# Side-chain preferences of a nanobody against a colicin D domain

A helical glutamate lay at the centre of the site studied here, on a colicin D domain-containing protein from Enterobacterales. Nothing was tested at the bench: all structures and effects on binding were model predictions.

Target sequence: VIFVISDTKKNRETLTKFRDAIEEHLSDKDTVEKGTYRREKGSKVYFNPNTMNVVIIKSNGEFLSGWKINPDADNGRIYLETGEL

Starting nanobody: EVQLVESGGGLVEAGGSLRLSCVASGLTFDERAMAWFRQVPGQEREFVSHILPSGEKTYYADSVKGRFTISRDNAKNAMYLQMNELKPDDTAVYYCAARSGFGYRITYPENYGFWGQGTQVTVSS

Backbone model:
């Protein structure tokens, strides 16, 4: 849920905090590269098993998407088991 | 044109202190994580410290923890490295680095797209 931030009021401050969250996820020692994201060729998928967050980074280094994996949903369970998103 | 310009290096006695500055232009500074690396001739660049875009979280190589403090002032497009309790092993060229995009592992130089020219720090015994 860290990636559902509205930037309608404090655009610059909100965007900086959003970027902090992505960087913090990518810098965490427990975050691993796991799985694939079929809708974006060349992208990398970075998963943290403690927060259950996943972050997808395009091959050019841009942030694509991120969300919290729900292990009780079919999509989340499949990702945890196979790495397929 | 992106420019990162380091300053504040010099010769200092062991146990002393220096404060390095990096002033950035030509990029949106507050969108980017920043880092310090250092290099001794003949060796690969070594990670020193990393700071998140807001400045609220910082990371350090084990060899400098407790002695070095990274900070940033986004209003001035500047990043700093306060170096205390300097040792001869800290002798190196220190480089300011900025993210061009998001990268996995903050200690890898290839995950930073913009670099300064470096400033020499020499610690005498």
């Amino acid at each position: 849920v860290i990636f559902v931030i509205s930037d309608t009021k404090k655009n610059r401050e909100t965007l900086t905090k959003f970027r902090d969250a992505i960087e913090e996820h990518l810098s965490d020692k427990d975050t691993v590269e796991k799985g694939t994201y079929r809708r974006e060729k060349g992208s990398k998928v970075y998963f943290n098993p403690n927060t259950m967050n996943v972050v997808i980074i395009k091959s050019n280094g841009e942030f694509l998407s991120g969300w919290k994996i729900n292990p009780d949903a079919d999509n989340g369970r499949i990702y945890l088991e196979t790495g397929e998103l | 044109e992106v420019q990162l310009v380091e300053s504040g290096g010099g010769l200092v006695e062991a146990g002393g202190s220096l404060r390095l500055s990096c002033v950035a232009s030509g990029l949106t500074f507050d969108e980017r994580a920043m880092a310090w690396f250092r290099q001794v001739p003949g060796q690969e660049r070594e990670f020193v410290s990393h700071i998140l875009p807001s400045g609220e979280k910082t990371y350090y190589a084990d060899s400098v923890k407790g002695r070095f403090t990274i900070s940033r002032d986004n209003a001035k497009n500047a990043m700093y490295l306060q170096m205390n309790e300097l040792k001869p092993d800290d002798t190196a060229v220190y480089y300011c680095a900025a993210r061009s995009g998001f990268g996995y592992r903050i200690t890898y130089p290839e995950n930073y797209g913009f670099w300064g020219q470096g400033t020499q720090v020499t610690v005498s015994s």

Numbering runs sequentially along each chain, without an antibody scheme. The central glutamate, target E23, shared its helix with R19, D20, E24, L26 and S27, and faced all three CDRs of the binder. Each variant made swaps in the parent, the best nanobody up to that point.

## 1. S54L/Y104D

The modelled interface deteriorated sharply with S54L/Y104D, and no reliable pose emerged. In the parent, S54 of CDR2 hydrogen-bonded to target D20, while Y104 of CDR3 lay against target T31, V32 and Y46. Leucine lacks serine's hydroxyl and aspartate puts charge on a largely nonpolar patch, so either could have been responsible.

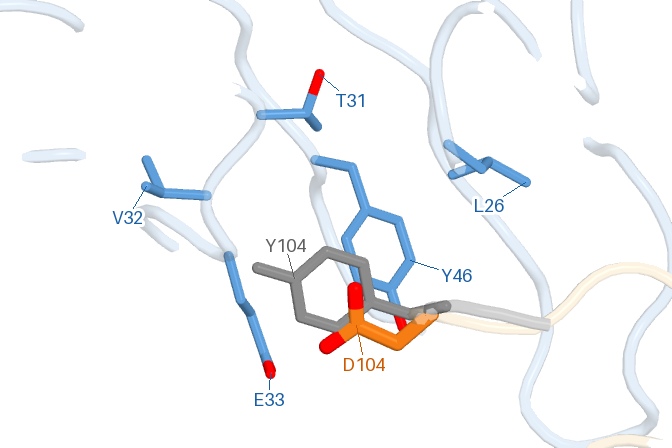
Y104D beside target T31, V32 and Y46, with the old side chain gray, the new one orange and target residues blue. Dashes in these pictures mark polar contacts in a single prediction; a bond that most other predictions lack is treated as absent in the text.

## 2. P53W/G101Y

P53W/G101Y caused a large deterioration, leaving the model unable to place the binder confidently. P53 of CDR2 had rested on target R19, D20 and E23, and G101 of CDR3 had grazed target G61. Bulky rings may not have fitted so close to the target.

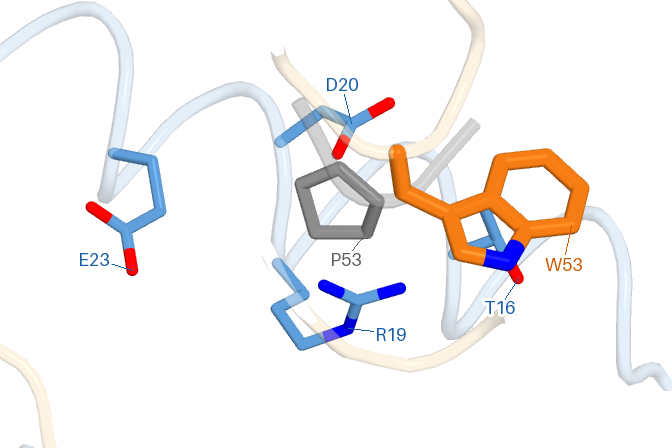
P53W with target R19, D20 and E23.

## 3. S54N/F102Y

With S54N/F102Y, the modelled interface deteriorated severely and the pose was uncertain. Binder F102 had occupied a hydrophobic patch formed by target I22, L26, I57 and F63. Its added hydroxyl, or an asparagine reaching differently toward target D20, could have disturbed the fit.

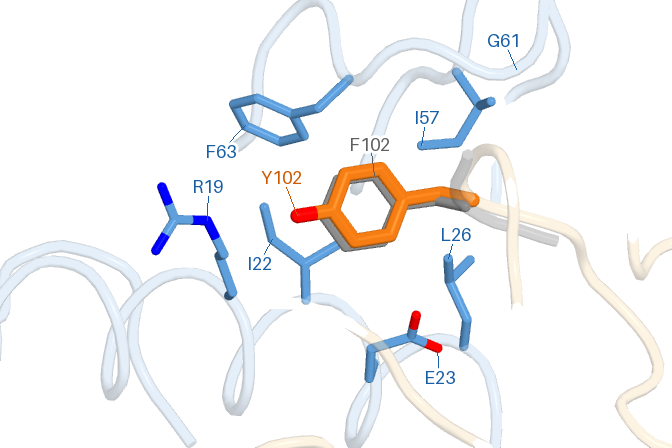
F102Y among target I22, L26, I57 and F63.

## 4. L52N/R99H

A steep deterioration followed L52N/R99H, again without a dependable pose. L52 of CDR2 had covered target D20 and E23, and R99 of CDR3 had formed a salt bridge with E23. Asparagine offers less nonpolar surface, and histidine is shorter than arginine and mostly neutral, so both plausibly weakened the hold on the helix.

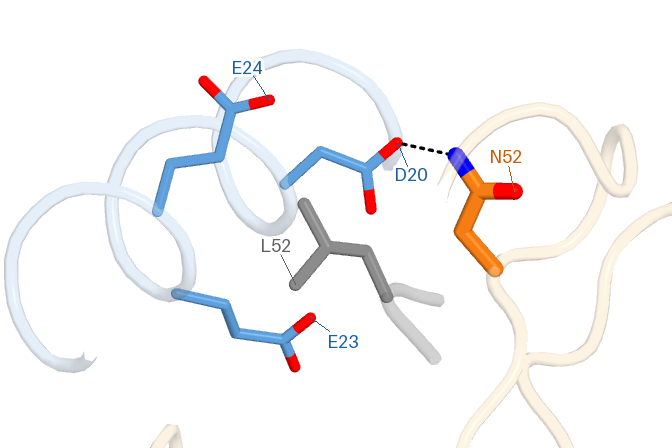
L52N beside target D20, E23 and E24.

## 5. F102Y/Y108R

F102Y/Y108R improved the modelled interface and became the parent. Binder Y102 gave up contact with target R19 but kept the hydrophobic patch and a backbone hydrogen bond to target G61. Position 108 made no lasting contact before or after, so the contacts did not explain the gain. Tyrosine's acceptance here pointed to S54N as the likelier problem in variant 3.

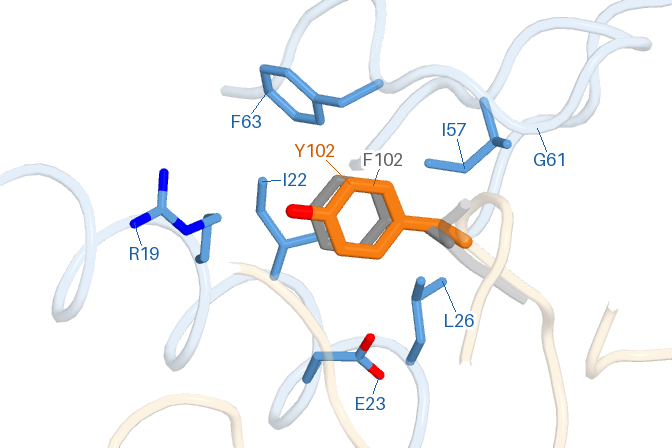
F102Y with target R19, I22, L26, G61 and F63.

## 6. Y59R/Y104L

The modelled interface deteriorated under Y59R/Y104L. In CDR2, R59 added a hydrogen bond to target S27, on which the tyrosine had only rested. L104 gained packing against target L26 and V32 but lacked the tyrosine's hydrogen bond to the T31 backbone, and binder L52 slipped off target E23. In this parent, the losses apparently outweighed the gains.

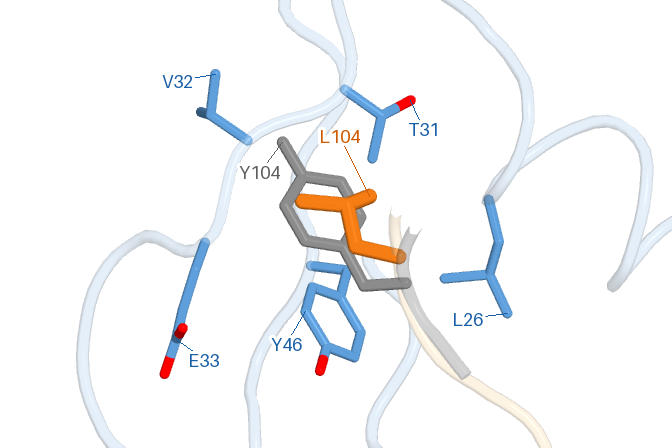
Y104L near target L26, T31, V32 and Y46.

## 7. P53A/G103R

P53A/G103R brought an improvement, and both swaps were carried forward. A53 traded proline's packing for a backbone hydrogen bond to target D20, plausibly using the amide hydrogen that proline lacks. R103 only brushed target L26, N60 and G61, but nearby binder R105 gained a backbone hydrogen bond with L26. Either loop could have supplied the benefit.

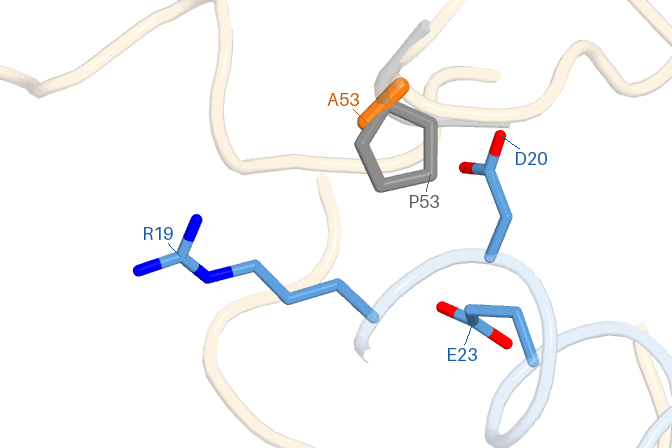
P53A against target R19, D20 and E23.

## 8. S54T/Y104R

The modelled interface deteriorated greatly with S54T/Y104R. T54 preserved the hydrogen bonds to target D20 and added packing on T16, K17 and D20, while R104 bonded to the backbone of target L26, D28 and T31. However, binder R105 lost its bond to L26, and binder A33 and I106 left target E23 and S27, respectively. The new contacts seemed to come at their neighbours' expense.

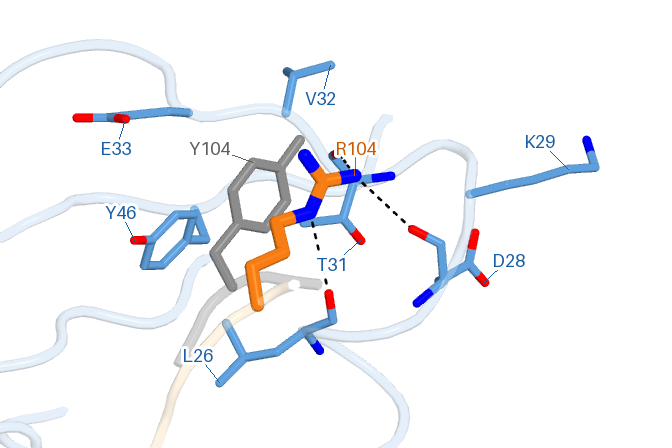
Y104R with target L26, D28, T31 and Y46.

## 9. Y102F/Y104I

Y102F/Y104I left the modelled interface essentially unchanged, and the parent was retained. F102 stayed in the hydrophobic patch, touching target R19 instead of E23. I104 still covered target T31, V32 and Y46, and binder R105 took up hydrogen bonding to the T31 backbone. Unless the swaps offset each other, neither tyrosine hydroxyl was essential.

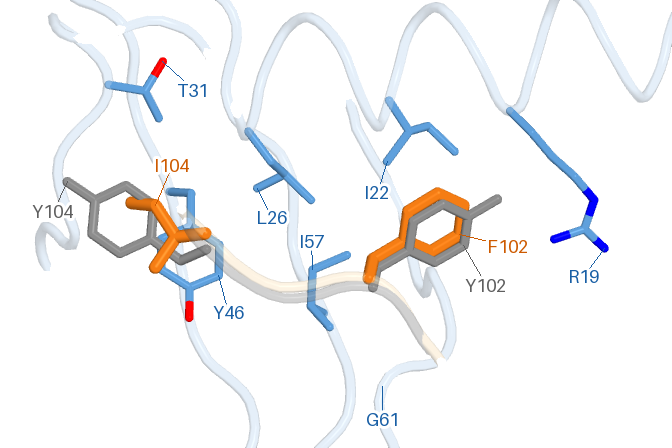
Y102F and Y104I with target I22, L26, T31, Y46 and I57.

## 10. K57R/I106L

K57R/I106L produced a large deterioration of the modelled interface. R57 in CDR2 added a salt bridge to its packing on target E24, but L106 in CDR3 only skimmed target S27, where isoleucine had sat firmly. Binder Y59 also left S27, and binder A33 left target E23. Close fit along the helix may have mattered more than the extra charge pair.

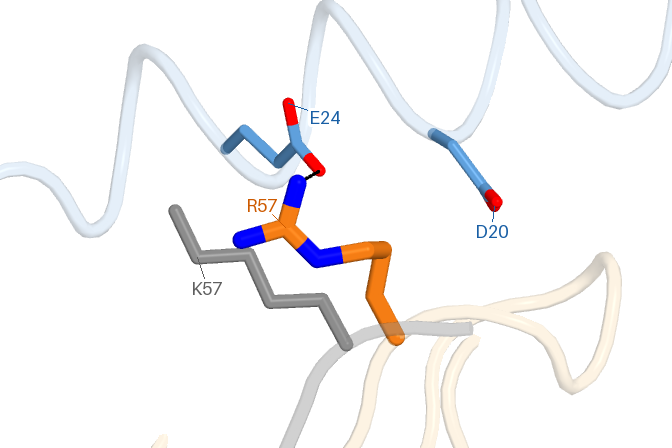
K57R beside target D20 and E24.

## 11. L52I/Y104R

For L52I/Y104R, the modelled interface deteriorated markedly. I52 kept leucine's contacts with target D20, E23 and E24. R104 again bonded to the backbone of target L26, D28 and T31 and lost V32, while binder R105 again lost its bond to L26. The repetition implicated arginine at 104, although that swap was never made alone.

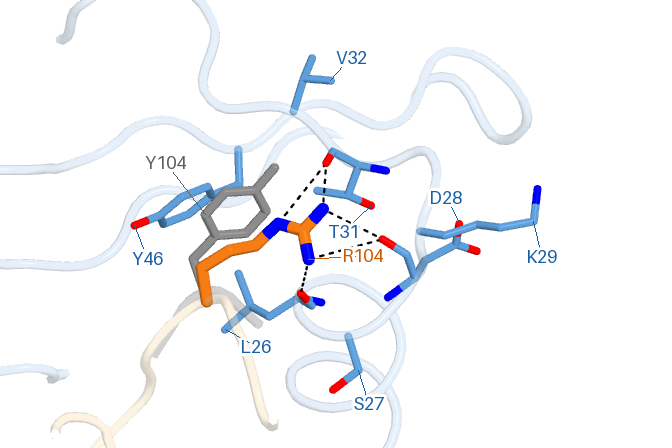
Y104R among target L26, D28, T31 and V32.

## 12. G101V/R105Y

G101V/R105Y made the modelled interface deteriorate. V101 settled against target G61, which glycine had scarcely reached. Y105, however, merely grazed target L26, whereas arginine had hydrogen-bonded to the backbone of L26, D28 and K29. Arginine suits the exposed carbonyls at the end of a helix, and its removal was the likelier cost.

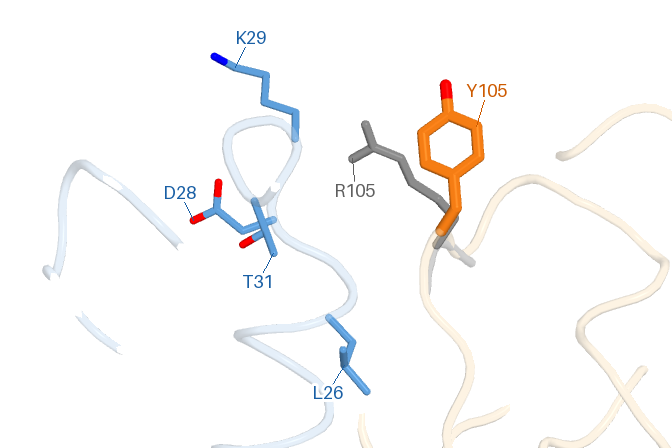
R105Y near target L26, D28 and K29.

## 13. A33T/L52R

A pronounced deterioration accompanied A33T/L52R. T33 in CDR1 replaced packing on target E23 with a hydrogen bond, and R52 added salt bridges to target E23 and E24 and a hydrogen bond to S27. Binder Y59 lost its contact with S27. The contacts explained the result poorly, though crowding or the cost of burying polar groups may have contributed.

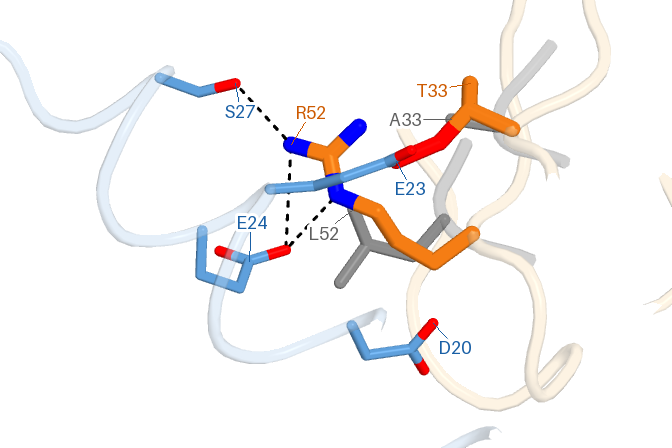
L52R and A33T with target D20, E23, E24 and S27.

## 14. Y59N/Y102N

The modelled interface held about level with Y59N/Y102N, and the parent stayed. N59 barely reached target S27, while N102 abandoned the hydrophobic patch to lie on target E62 and hydrogen-bond with the F63 backbone. The pose shifted, moving the salt bridge of binder E31 from target R19 to R12. This suggested an alternative binding arrangement more than an equivalent for the ring.

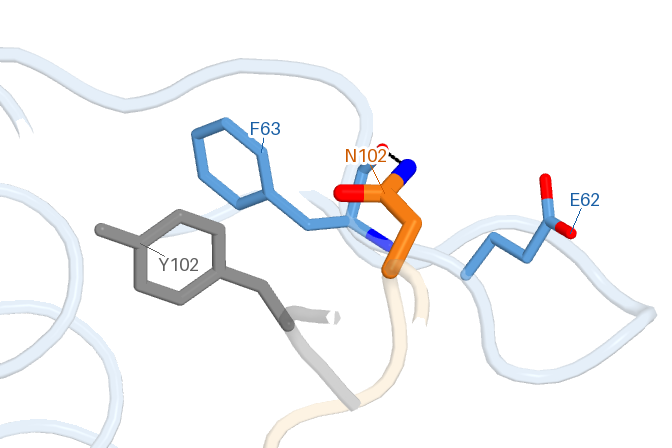
Y102N with target E62 and F63, the old binder superimposed on the new pose.

## 15. Y59L/R99L

With Y59L/R99L the modelled interface deteriorated. Neither leucine held a stable contact, so the packing on target S27 and the salt bridge to target E23 both disappeared. Binder A53 and S54 also lost their backbone bonds to target D20, with A53 turning to E23. Removing the charge pair may have loosened neighbouring CDR2.

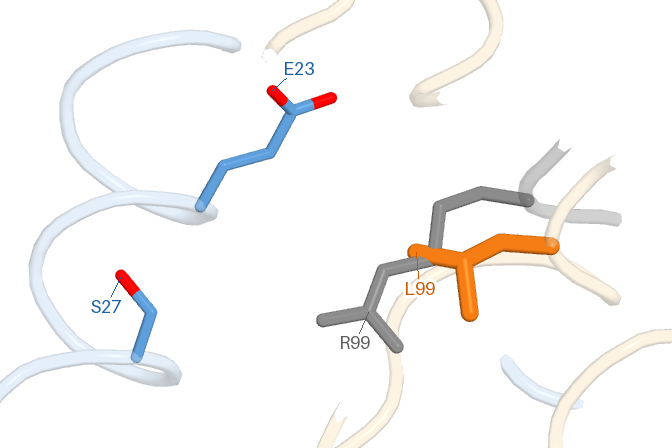
R99L near target E23 and S27.

## 16. R99A/Y102H

R99A/Y102H led to a severe deterioration. A99 could not reach target E23, and although H102 hydrogen-bonded to that glutamate, it lost contact with target L26. Binder R105 and A33 also let go of L26 and E23, respectively. The histidine's bond apparently could not replace a salt bridge and fuller hydrophobic cover.

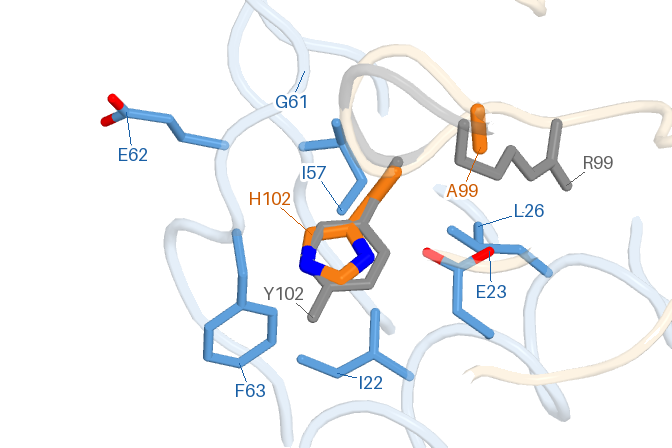
Y102H and R99A with target E23, L26, I57 and F63.

## 17. Y59R/Y104L

Y59R/Y104L, now made alongside A53 and R103, improved the modelled interface and became the parent. R59 hydrogen-bonded to the backbone of target S27, and L104 packed on target L26, T31 and Y46. Binder R105 supplied the bond to the T31 backbone that tyrosine had made, and binder H50 gained packing on target E23, although A53 lost its bond to D20. The contrast with variant 6 suggested that these swaps depended on the surrounding loops.

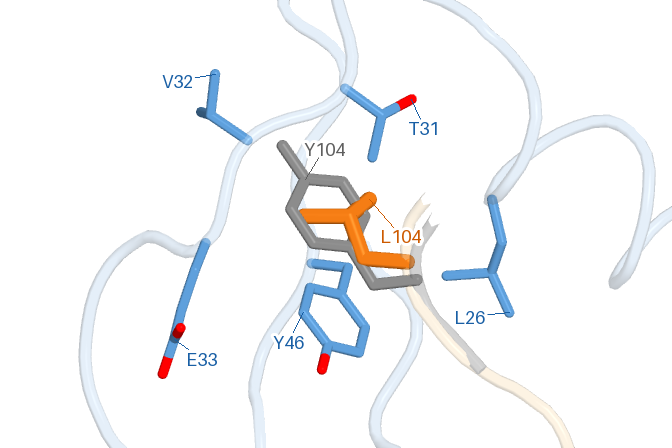
Y104L against target L26, T31 and Y46.

## 18. R99I/R103K

The modelled interface deteriorated substantially with R99I/R103K. I99 hardly touched target E23, and both the salt bridge and that glutamate's contacts with binder A33 and H50 vanished. K103 shed only glancing contacts with target N60 and G61. Gains elsewhere, including a salt bridge from binder E56 to target K17, did not compensate, making R99I the likelier cause.

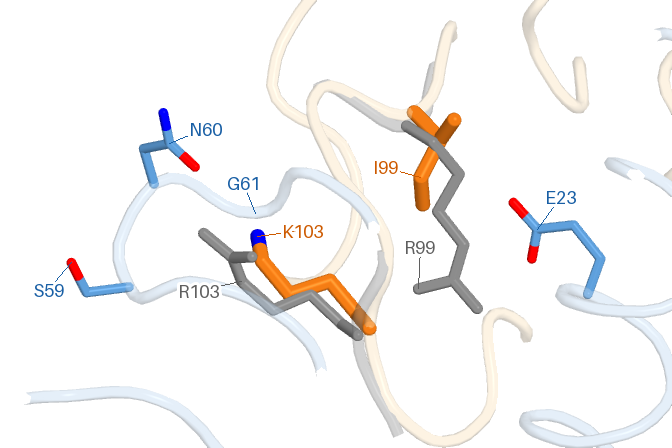
R103K and R99I with target E23, N60 and G61.

## 19. A33L/Y102N

A33L/Y102N resulted in a large deterioration. L33 barely met target E23 despite its size, and binder H50 lost its hold on that residue. N102 left the hydrophobic patch without finding the backbone bonds seen in variant 14, and binder L104 came away from target T31. Crowding at 33 and an empty patch could both have contributed.

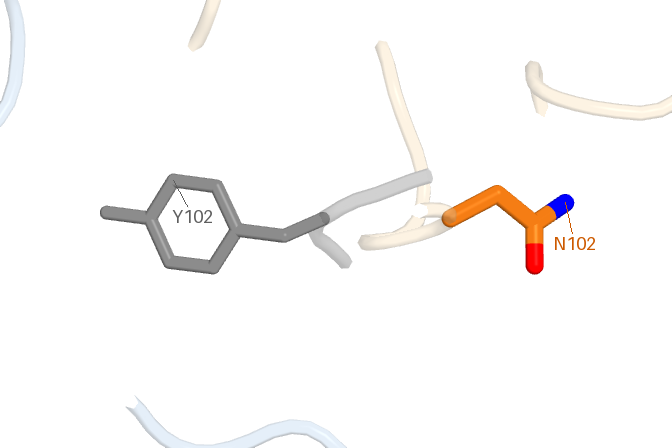
Y102N, with the old binder superimposed on the new pose and no target residue near enough to draw.

## The resulting design

Variant 17 was the best overall, carrying P53A, Y59R, F102Y, G103R, Y104L and Y108R. Its modelled interface was confidently placed and greatly improved over the start.

Final nanobody: EVQLVESGGGLVEAGGSLRLSCVASGLTFDERAMAWFRQVPGQEREFVSHILASGEKTRYADSVKGRFTISRDNAKNAMYLQMNELKPDDTAVYYCAARSGYRLRITRPENYGFWGQGTQVTVSS

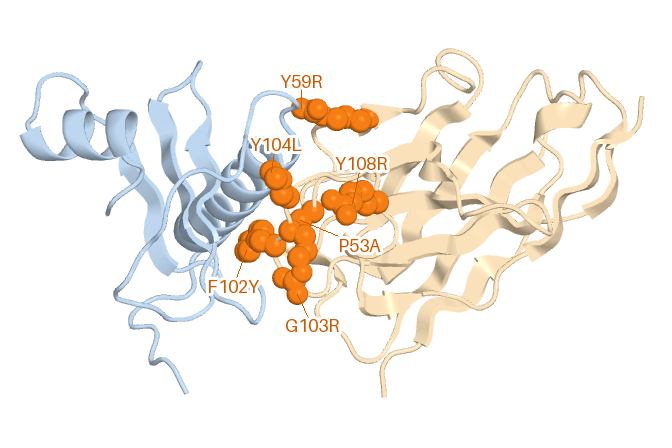
The final complex, with the target pale blue, the binder pale orange and side chains differing from the start as orange spheres.

## What the predictions favored

Because swaps came in pairs, individual preferences remained inferences. Along the target helix, the predictions favored binder R99 paired with E23, surrounded by a small A33, H50 and a nonpolar L52. Every variant replacing R99 deteriorated. Binder S54 served target D20, while E31 and K57 met the opposite charges of target R19 and E24.

The hydrophobic patch of target I22, L26, I57 and F63 favored tyrosine or phenylalanine at binder position 102; asparagine held level only in a shifted pose. Target T31 and Y46 accepted tyrosine, isoleucine or, in a suitable parent, leucine at 104. At the helix end, the predictions favored R105 bonding to the target backbone, with I106 and, depending on context, R59 on target S27.

The changes to avoid were charge at 104, larger residues at 33, and bulky rings placed together at 53 and 101. Added salt bridges and hydrogen bonds did not improve the modelled interface when the existing fit around target E23, L26 and S27 was lost.